Researcher: The target is a putative toxin-antitoxin system antitoxin component (TIGR02293 family) from Halomonas, possibly a single domain of it.

Target sequence: MTPQQKQPHPDKNGPSHPEGKISNADADKIWESAIELFGGNEALARDWMNTEAMALDWRKPIDVMVDDPTAVMDLITRVAYGVYT

Starting minibinder: DKEELIKKIIEKFLRKLERKAKSPEQIRIIRKFIAMYKGPIMKAAQKAKNEDLFEIIGDLLVVYIMRYFKKNKDKLPDDIKDFFKRVIRNQQ

Predicted complex (target, then binder):
């Protein structure tokens, strides 16, 4: 009787983004840049990707990259400047 | 001016980290850490817009803490390792 909600469909919210997919190129670039930020340490880069960031409204980079990969790359670029210069 | 603003923000983060500390050793390491990175933070923060300073300095500190922890993990007492893990995860 009460129809049970189907899982949300990404396109139901009006003009839609892709179904939350990030391109392989965008994902690869973000991961490569995050790993480089930590000197090649993949485990530490993974930890950082799972750490809430102020610039992302306290969201995790791993979550934000799905919908806004540019915001994640911008953050990495800014903090990398403070690390390498 | 901007340099004064950056210094005030760094001091605010220092006080925040000190409030999370549970021992004199944790206080000492935080002060040493901030003194070590104050110069690099000042340099990087000069490149950012004023409205972004709080966020960029905070996010820089997380990255510096994570790198410091990785570099010194084998030499740090368990108390200090536990403290850095708390700080990195943004929890108390």
């Amino acid at each position: 009787m009460t129809p049970q909600q189907k899982q949300p469909h990404p396109d139901k919210n009006g003009p839609s983004h892709p179904e939350g997919k990030i391109s392989n190129a965008d994902a690869d670039k973000i991961w490569e840049s995050a790993i480089e930020l930590f000197g090649g340490n993949e485990a530490l880069a993974r930890d950082w990707m799972n750490t809430e960031a102020m610039a992302l409204d306290w969201r995790k980079p791993i979550d934000v990259m799905v919908d806004d990969p540019t915001a994640v790359m911008d953050l990495i670029t800014r903090v990398a400047y403070g690390v390498y210069t | 001016d901007k340099e004064e603003l950056i210094k005030k923000i760094i001091e605010k983060f220092l006080r925040k980290l000190e409030r999370k500390a549970k021992s004199p050793e944790q206080i000492r390491i935080i002060r040493k850490f901030i003194a070590m990175y104050k110069g690099p933070i000042m340099k990087a923060a000069q490149k950012a817009k004023n409205e972004d300073l709080f966020e960029i300095i905070g996010d820089l500190l997380v990255v510096y803490i994570m790198r410091y922890f990785k570099k010194n993990k084998d030499k740090l007492p368990d108390d200090i390792k536990d403290f850095f893990k708390r700080v990195i995860r943004n929890q108390q």

All structures and binding outcomes here are computed, not measured.

The first trial mutates the binder with Phe13→Lys and Val62→Thr. What happens?

Modeller: Phe13 rests against the target's Met54, while Val62 grazes its Trp48 and Thr51. The variant scores below the starting design, which remains the parent. Lys13 hardly reaches Met54, and Thr62 only brushes Thr51. Losing nonpolar cover over Met54 may be the cost, but the mutations aren't separated.

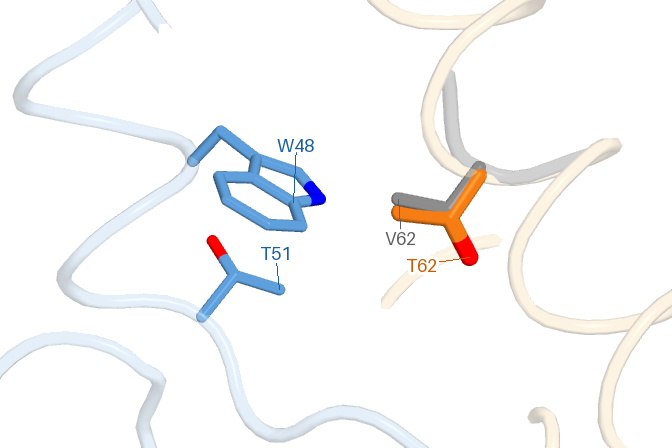
Val62→Thr beside the target's Trp48 and Thr51, with the old side chain gray, the new one orange and target residues blue. In every panel, a dashed line is a polar contact in that particular model; the text goes by what most predictions agree on, which may be fewer bonds.

Researcher: What about Tyr64→Asn, in the binder's third helix?

Modeller: Tyr64 lies against the target's Gly82 and Val83 and hydrogen-bonds to the Gly82 backbone. The modelled interface improves, making this the parent. Asn64 bonds to the backbone of both Gly82 and Tyr84, and the binder's Tyr37 and Pro40 settle against Tyr84. The short amide probably suits that exposed backbone and lets its neighbors approach.

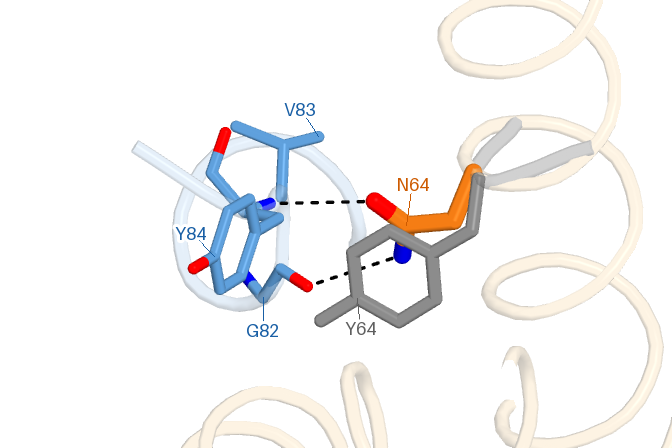
Tyr64→Asn with the target's Gly82, Val83 and Tyr84.

Researcher: And Phe54→Ile together with Asp59→Gly?

Modeller: Phe54 contacts the target's Met54. Asp59 sits against its Ala53, Met54 and Leu75, hydrogen-bonding to the backbone of Met54 and Ala55. This is a far poorer predicted binder, with no reliable pose. Glycine cannot make those side-chain bonds and may loosen the helix, though losing the ring could also matter.

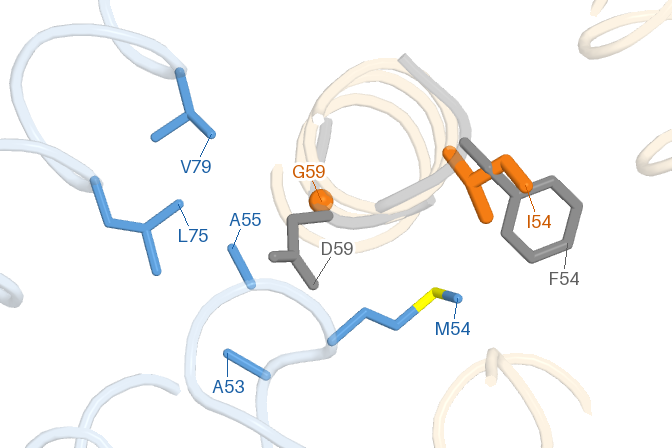
Asp59→Gly and Phe54→Ile, laid onto the parent's pose, near the target's Ala53, Met54, Ala55 and Leu75.

Researcher: How does Lys47→Leu fare, in the second helix?

Modeller: Lys47 lies along the target's Tyr81. The mutation is computed to be strongly unfavorable, and the binder can't be placed with confidence. Leucine could also lie against a ring, so the contacts don't explain this.

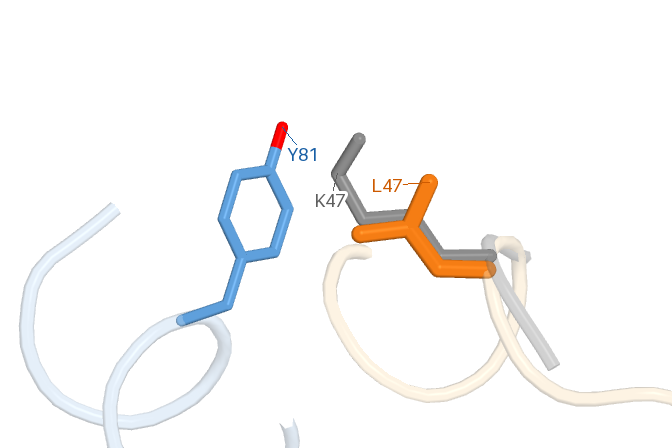
Lys47→Leu beside the target's Tyr81.

Researcher: Next, Glu55→Ala with Leu60→Gln?

Modeller: Glu55 touches the target's Met54 and Ala55, and Leu60 covers its Val79 and Gly82. The modelled interface deteriorates. The new alanine keeps the glutamate's contacts, while Gln60 still meets Val79 and bonds to the target's Arg78 backbone. That bond may not repay placing a polar amide against a valine.

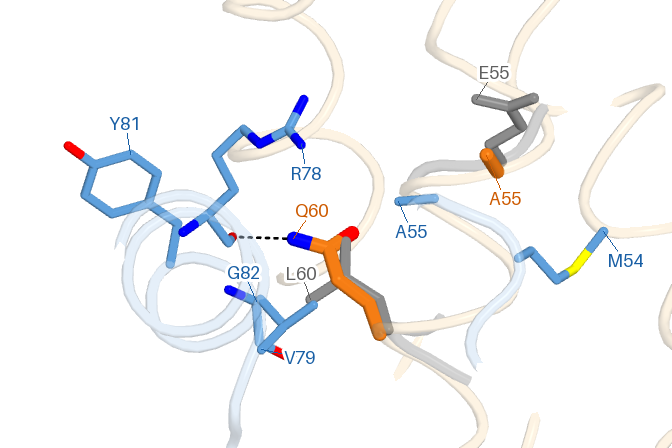
Leu60→Gln and Glu55→Ala with the target's Met54, Ala55, Arg78, Val79 and Gly82.

Researcher: What does Glu55→Ala do alone?

Modeller: It trims the side chain lying on the target's Met54 and Ala55. The variant scores about level with the parent and isn't kept. Alanine reaches both residues, so the carboxylate seems dispensable, which points to Leu60→Gln as the cause of the previous loss.

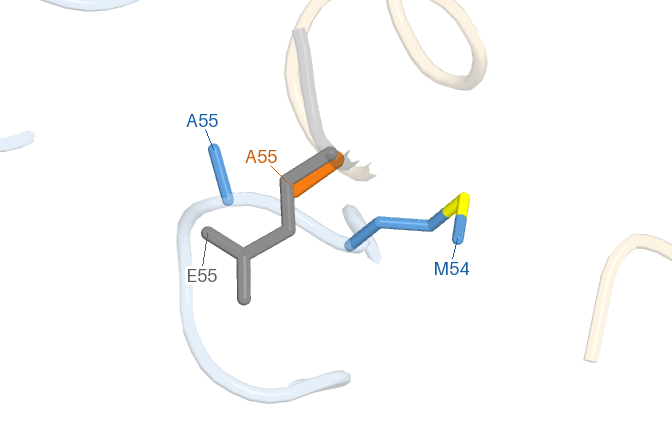
Glu55→Ala beside the target's Met54 and Ala55.

Researcher: And reversing a charge with Asp59→Lys?

Modeller: Asp59 is the residue bonded to the backbone of the target's Met54 and Ala55. The swap is predicted to destabilize the complex severely, leaving no dependable pose. Backbone NH groups need an acceptor, and a long, positive lysine presumably cannot stand in for a compact carboxylate.

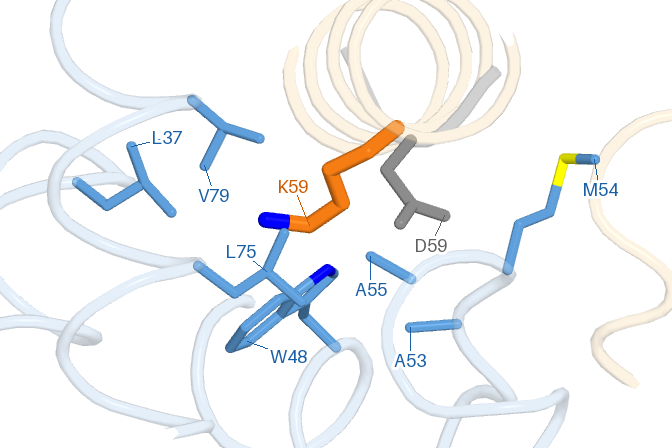
Asp59→Lys, laid onto the parent's pose, among the target's Trp48, Ala53, Met54, Ala55 and Leu75.

Researcher: What about Phe54→His with Arg67→Asp?

Modeller: Phe54 leans on the target's Met54. Arg67 lies across its Phe38 and Val83 and hydrogen-bonds to the backbone of Leu37 and Tyr84. The pair scores far below the parent, and the binding mode is uncertain. Aspartate lacks arginine's reach and donor groups, while histidine is more polar than phenylalanine. Either could contribute.

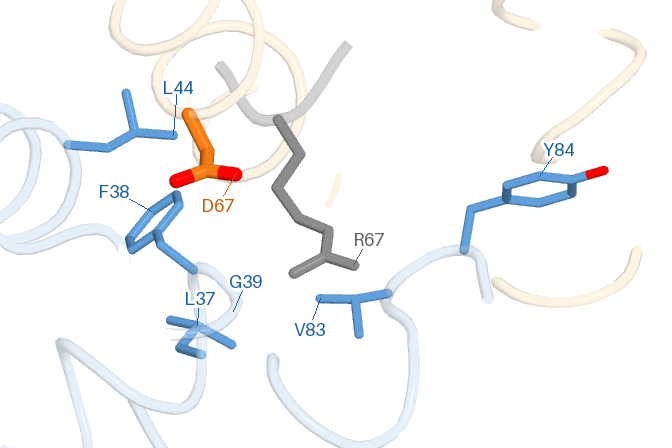
Arg67→Asp, laid onto the parent's pose, near the target's Leu37, Phe38, Val83 and Tyr84.

Researcher: How do Lys47→Arg and Glu55→Lys compare with the parent?

Modeller: The old residues touch the target's Tyr81 and its Met54 and Ala55, respectively. The result is a poorer predicted binder. Both replacements keep those contacts, Arg47 adds a hydrogen bond to Tyr81, and the binder's Lys85 forms a salt bridge with the target's Asp47. Some packing on the target's Tyr84 is lost, but the contacts give no clear explanation.

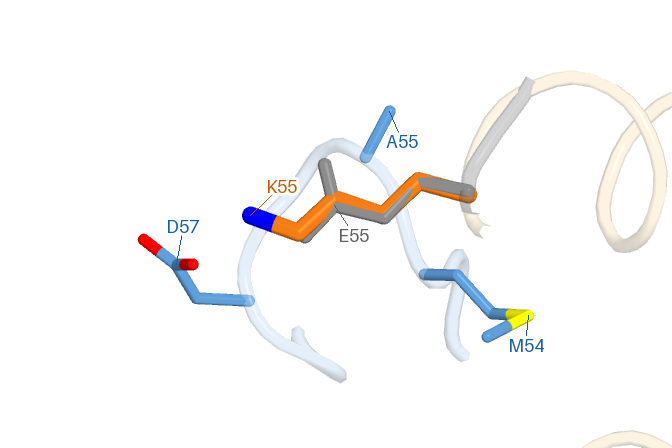
Glu55→Lys near the target's Met54, Ala55 and Asp57.

Researcher: And Pro40→Arg with Val63→Phe?

Modeller: Pro40 sits on the target's Gly82 and Tyr84, and Val63 nestles among its Leu37, Phe38, Trp48 and Val79. The modelled interface deteriorates sharply. Phe63 trades Trp48 for Val83, Arg40 only skims Gly82, and the binder's Asn64 loses its bond to Gly82. The ring may be too bulky for this hollow, although replacing the proline could also disturb the fit.

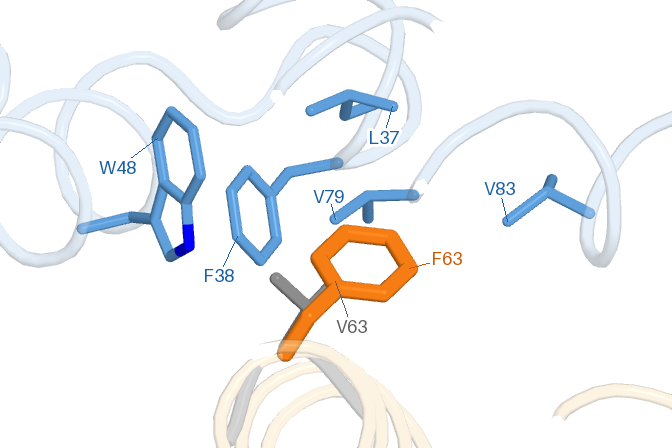
Val63→Phe among the target's Leu37, Phe38, Trp48, Val79 and Val83.

Researcher: What follows from Asn64→Phe and Lys70→Glu?

Modeller: Asn64 bonds to the backbone of the target's Gly82 and Tyr84, and Lys70 touches its Leu44. This is a better predicted binder and becomes the parent. Phe64 gives up those bonds to lie on Gly82 and Val83, and Glu70 stays on Leu44. The binder's Tyr37 and Pro40 lose their contacts, while its Lys43 meets the target's Thr85. Nonpolar packing may be another way to satisfy position 64, but the charge reversal could deserve the credit.

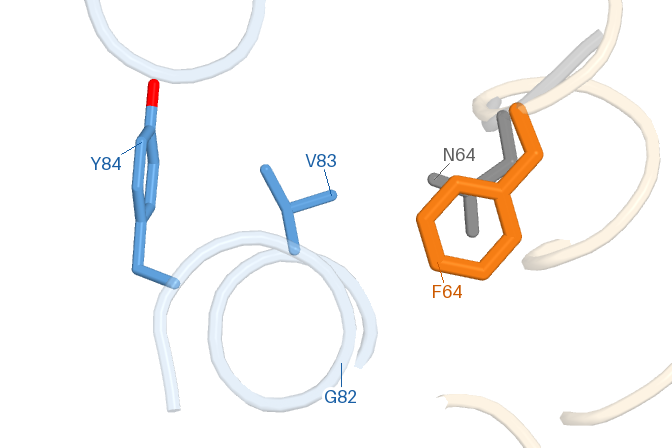
Asn64→Phe with the target's Gly82, Val83 and Tyr84.

Researcher: Then Leu60→Gln with Arg67→Met?

Modeller: In this parent, Leu60 covers the target's Val79, and Arg67 spans its Phe38 and Val83 while bonding to the Leu37 backbone. The combination is computed to be highly unfavorable. Both new residues keep the packing, but methionine cannot make the hydrogen bond. That loss and a polar group on Val79 plausibly add up.

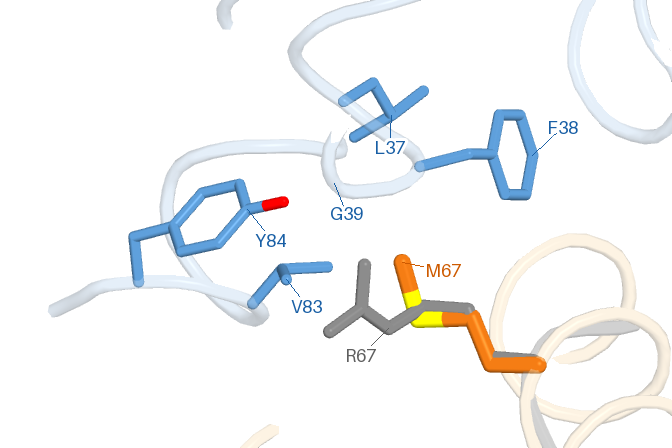
Arg67→Met near the target's Leu37, Phe38 and Val83.

Researcher: What if Arg67→Met comes with Asp59→Glu?

Modeller: Both old residues grip target backbone, Arg67 at Leu37 and Asp59 at Met54 and Ala55. The variant scores below the parent. All those bonds disappear, and Glu59 bonds to the target's Trp48 instead. An extra methylene seems to carry the carboxylate past the loop, though its share of the loss is unknown.

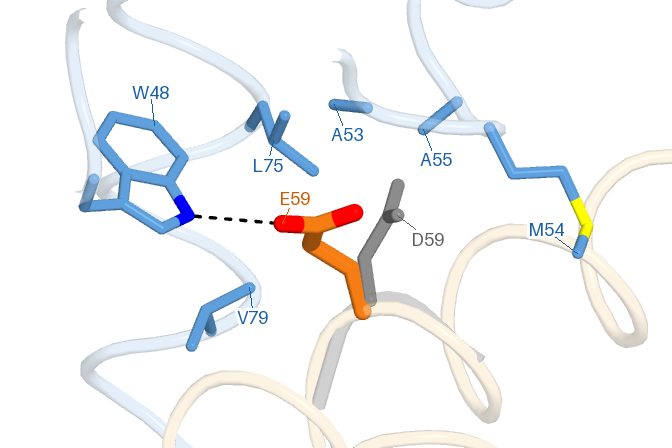
Asp59→Glu with the target's Trp48, Met54, Ala55 and Val79.

Researcher: And Asp59→Glu with Arg67→Ala?

Modeller: Besides those backbone bonds, Arg67 supplies packing on the target's Phe38 and Val83. This pair is predicted to destabilize the complex greatly. Glu59 again bonds to Trp48, while Ala67 merely brushes the target's Leu44. The drop is larger than with methionine, suggesting that a long side chain at 67 matters even without its hydrogen bond.

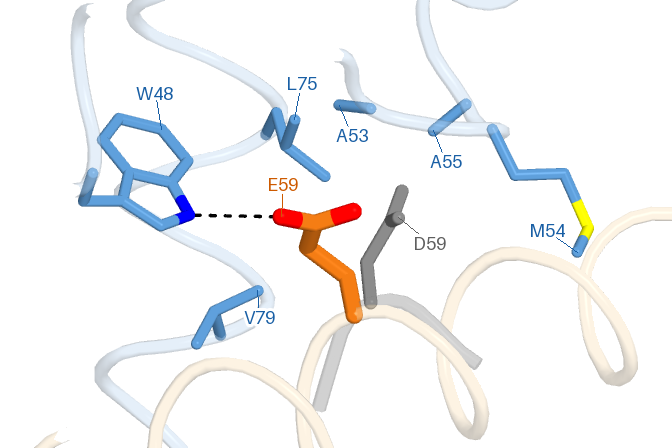
Asp59→Glu near the target's Trp48, Ala53, Leu75 and Val79.

Researcher: How about Lys43→Ser?

Modeller: Lys43 reaches from the second helix to the target's last residue, Thr85. Predicted binding is essentially unchanged, and the parent stays. Ser43 leaves Thr85 and only grazes the target's Tyr81, so that contact probably contributes little.

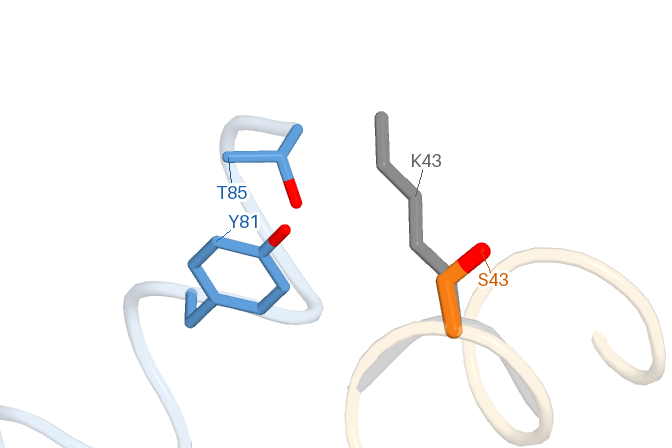
Lys43→Ser with the target's Tyr81 and Thr85.

Researcher: What do Glu55→Ala and Ile56→Leu do together?

Modeller: Glu55 touches the target's Met54 and Ala55 and, in this parent, lies near its like-charged Asp57. Ile56 rests on the target's Arg78. The pair is computed to be favorable and is carried forward. Both positions keep their packing, the charge clash goes, and the binder's Arg67 gains a hydrogen bond to the target's Tyr84. Relieved repulsion may help, as may leucine's shape and greater helix preference. Glu55→Ala alone was neutral in an earlier parent, so leucine may matter, but it isn't tested separately.

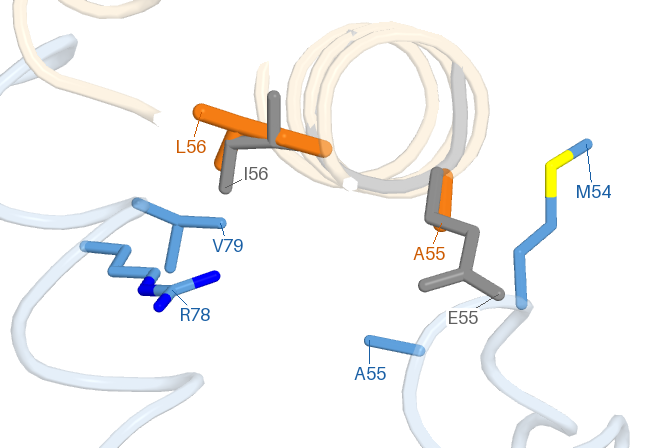
Glu55→Ala and Ile56→Leu with the target's Met54, Ala55, Arg78 and Val79.

Researcher: And Lys47→Leu with Arg67→Met?

Modeller: Lys47 lies on the target's Tyr81, and Arg67 bonds to its Leu37 and Tyr84 while covering Phe38 and Val83. The modelled interface deteriorates. Leu47 does sit on Tyr81 here, and Met67 keeps the packing, but arginine's bonds vanish and the binder's Val63 slips off the target's Leu37 and Trp48. Those losses may explain it, though leucine at 47 also fared badly alone.

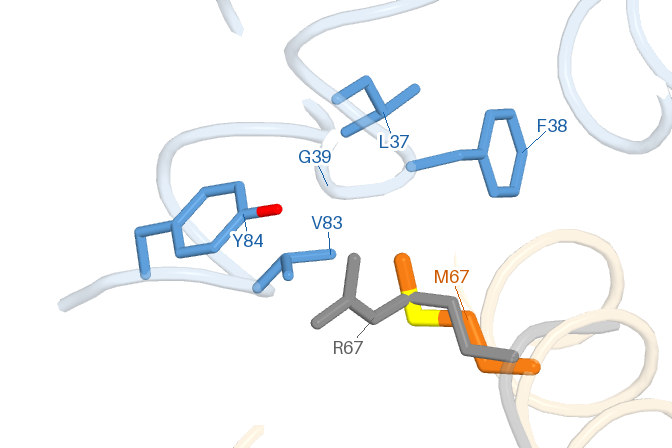
Arg67→Met with the target's Leu37, Phe38, Val83 and Tyr84.

Researcher: Which design comes out best overall?

Modeller: The one carrying Glu55→Ala, Ile56→Leu, Tyr64→Phe (by way of asparagine) and Lys70→Glu. It is a far better predicted binder than the start, with a confidently modelled interface.

Final sequence: DKEELIKKIIEKFLRKLERKAKSPEQIRIIRKFIAMYKGPIMKAAQKAKNEDLFALIGDLLVVFIMRYFEKNKDKLPDDIKDFFKRVIRNQQ

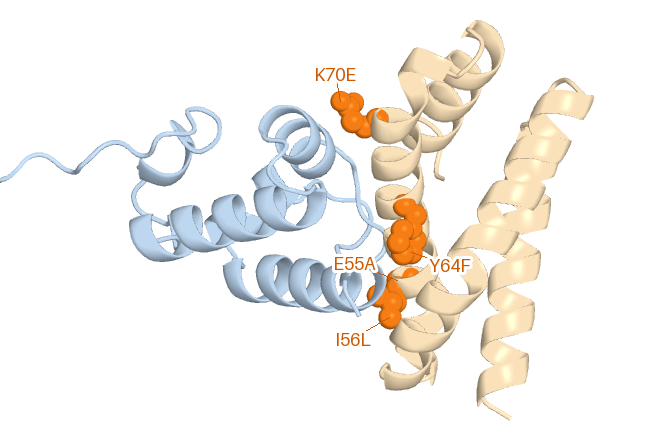
The final complex, with the target pale blue, the binder pale orange and side chains that differ from the start as orange spheres.

Researcher: What does this target want from a binder?

Modeller: The predictions favor a helix laying nonpolar side chains across the target's Leu37, Phe38, Trp48, Val79 and Val83, secured by hydrogen bonds to target backbone. On the binder, that means a short aspartate at 59 for the Met54 and Ala55 backbone, and arginine at 67 for both reach and bonding. Between them sit leucine at 60, a compact valine at 63, and phenylalanine at 64, where asparagine also scores above tyrosine. Met66 adds packing but is untested.

Around that core, the best design keeps Phe13 and Phe54 on the target's Met54 and Lys47 on its Tyr81. Position 43 tolerates serine, and position 55 alanine.

The predictions argue against lysine at 59, leucine at 47 and a polar residue at 60. Glycine or glutamate at 59, a bulky ring at 63 and replacements for Arg67 also look unfavorable, though that evidence comes only from paired mutations.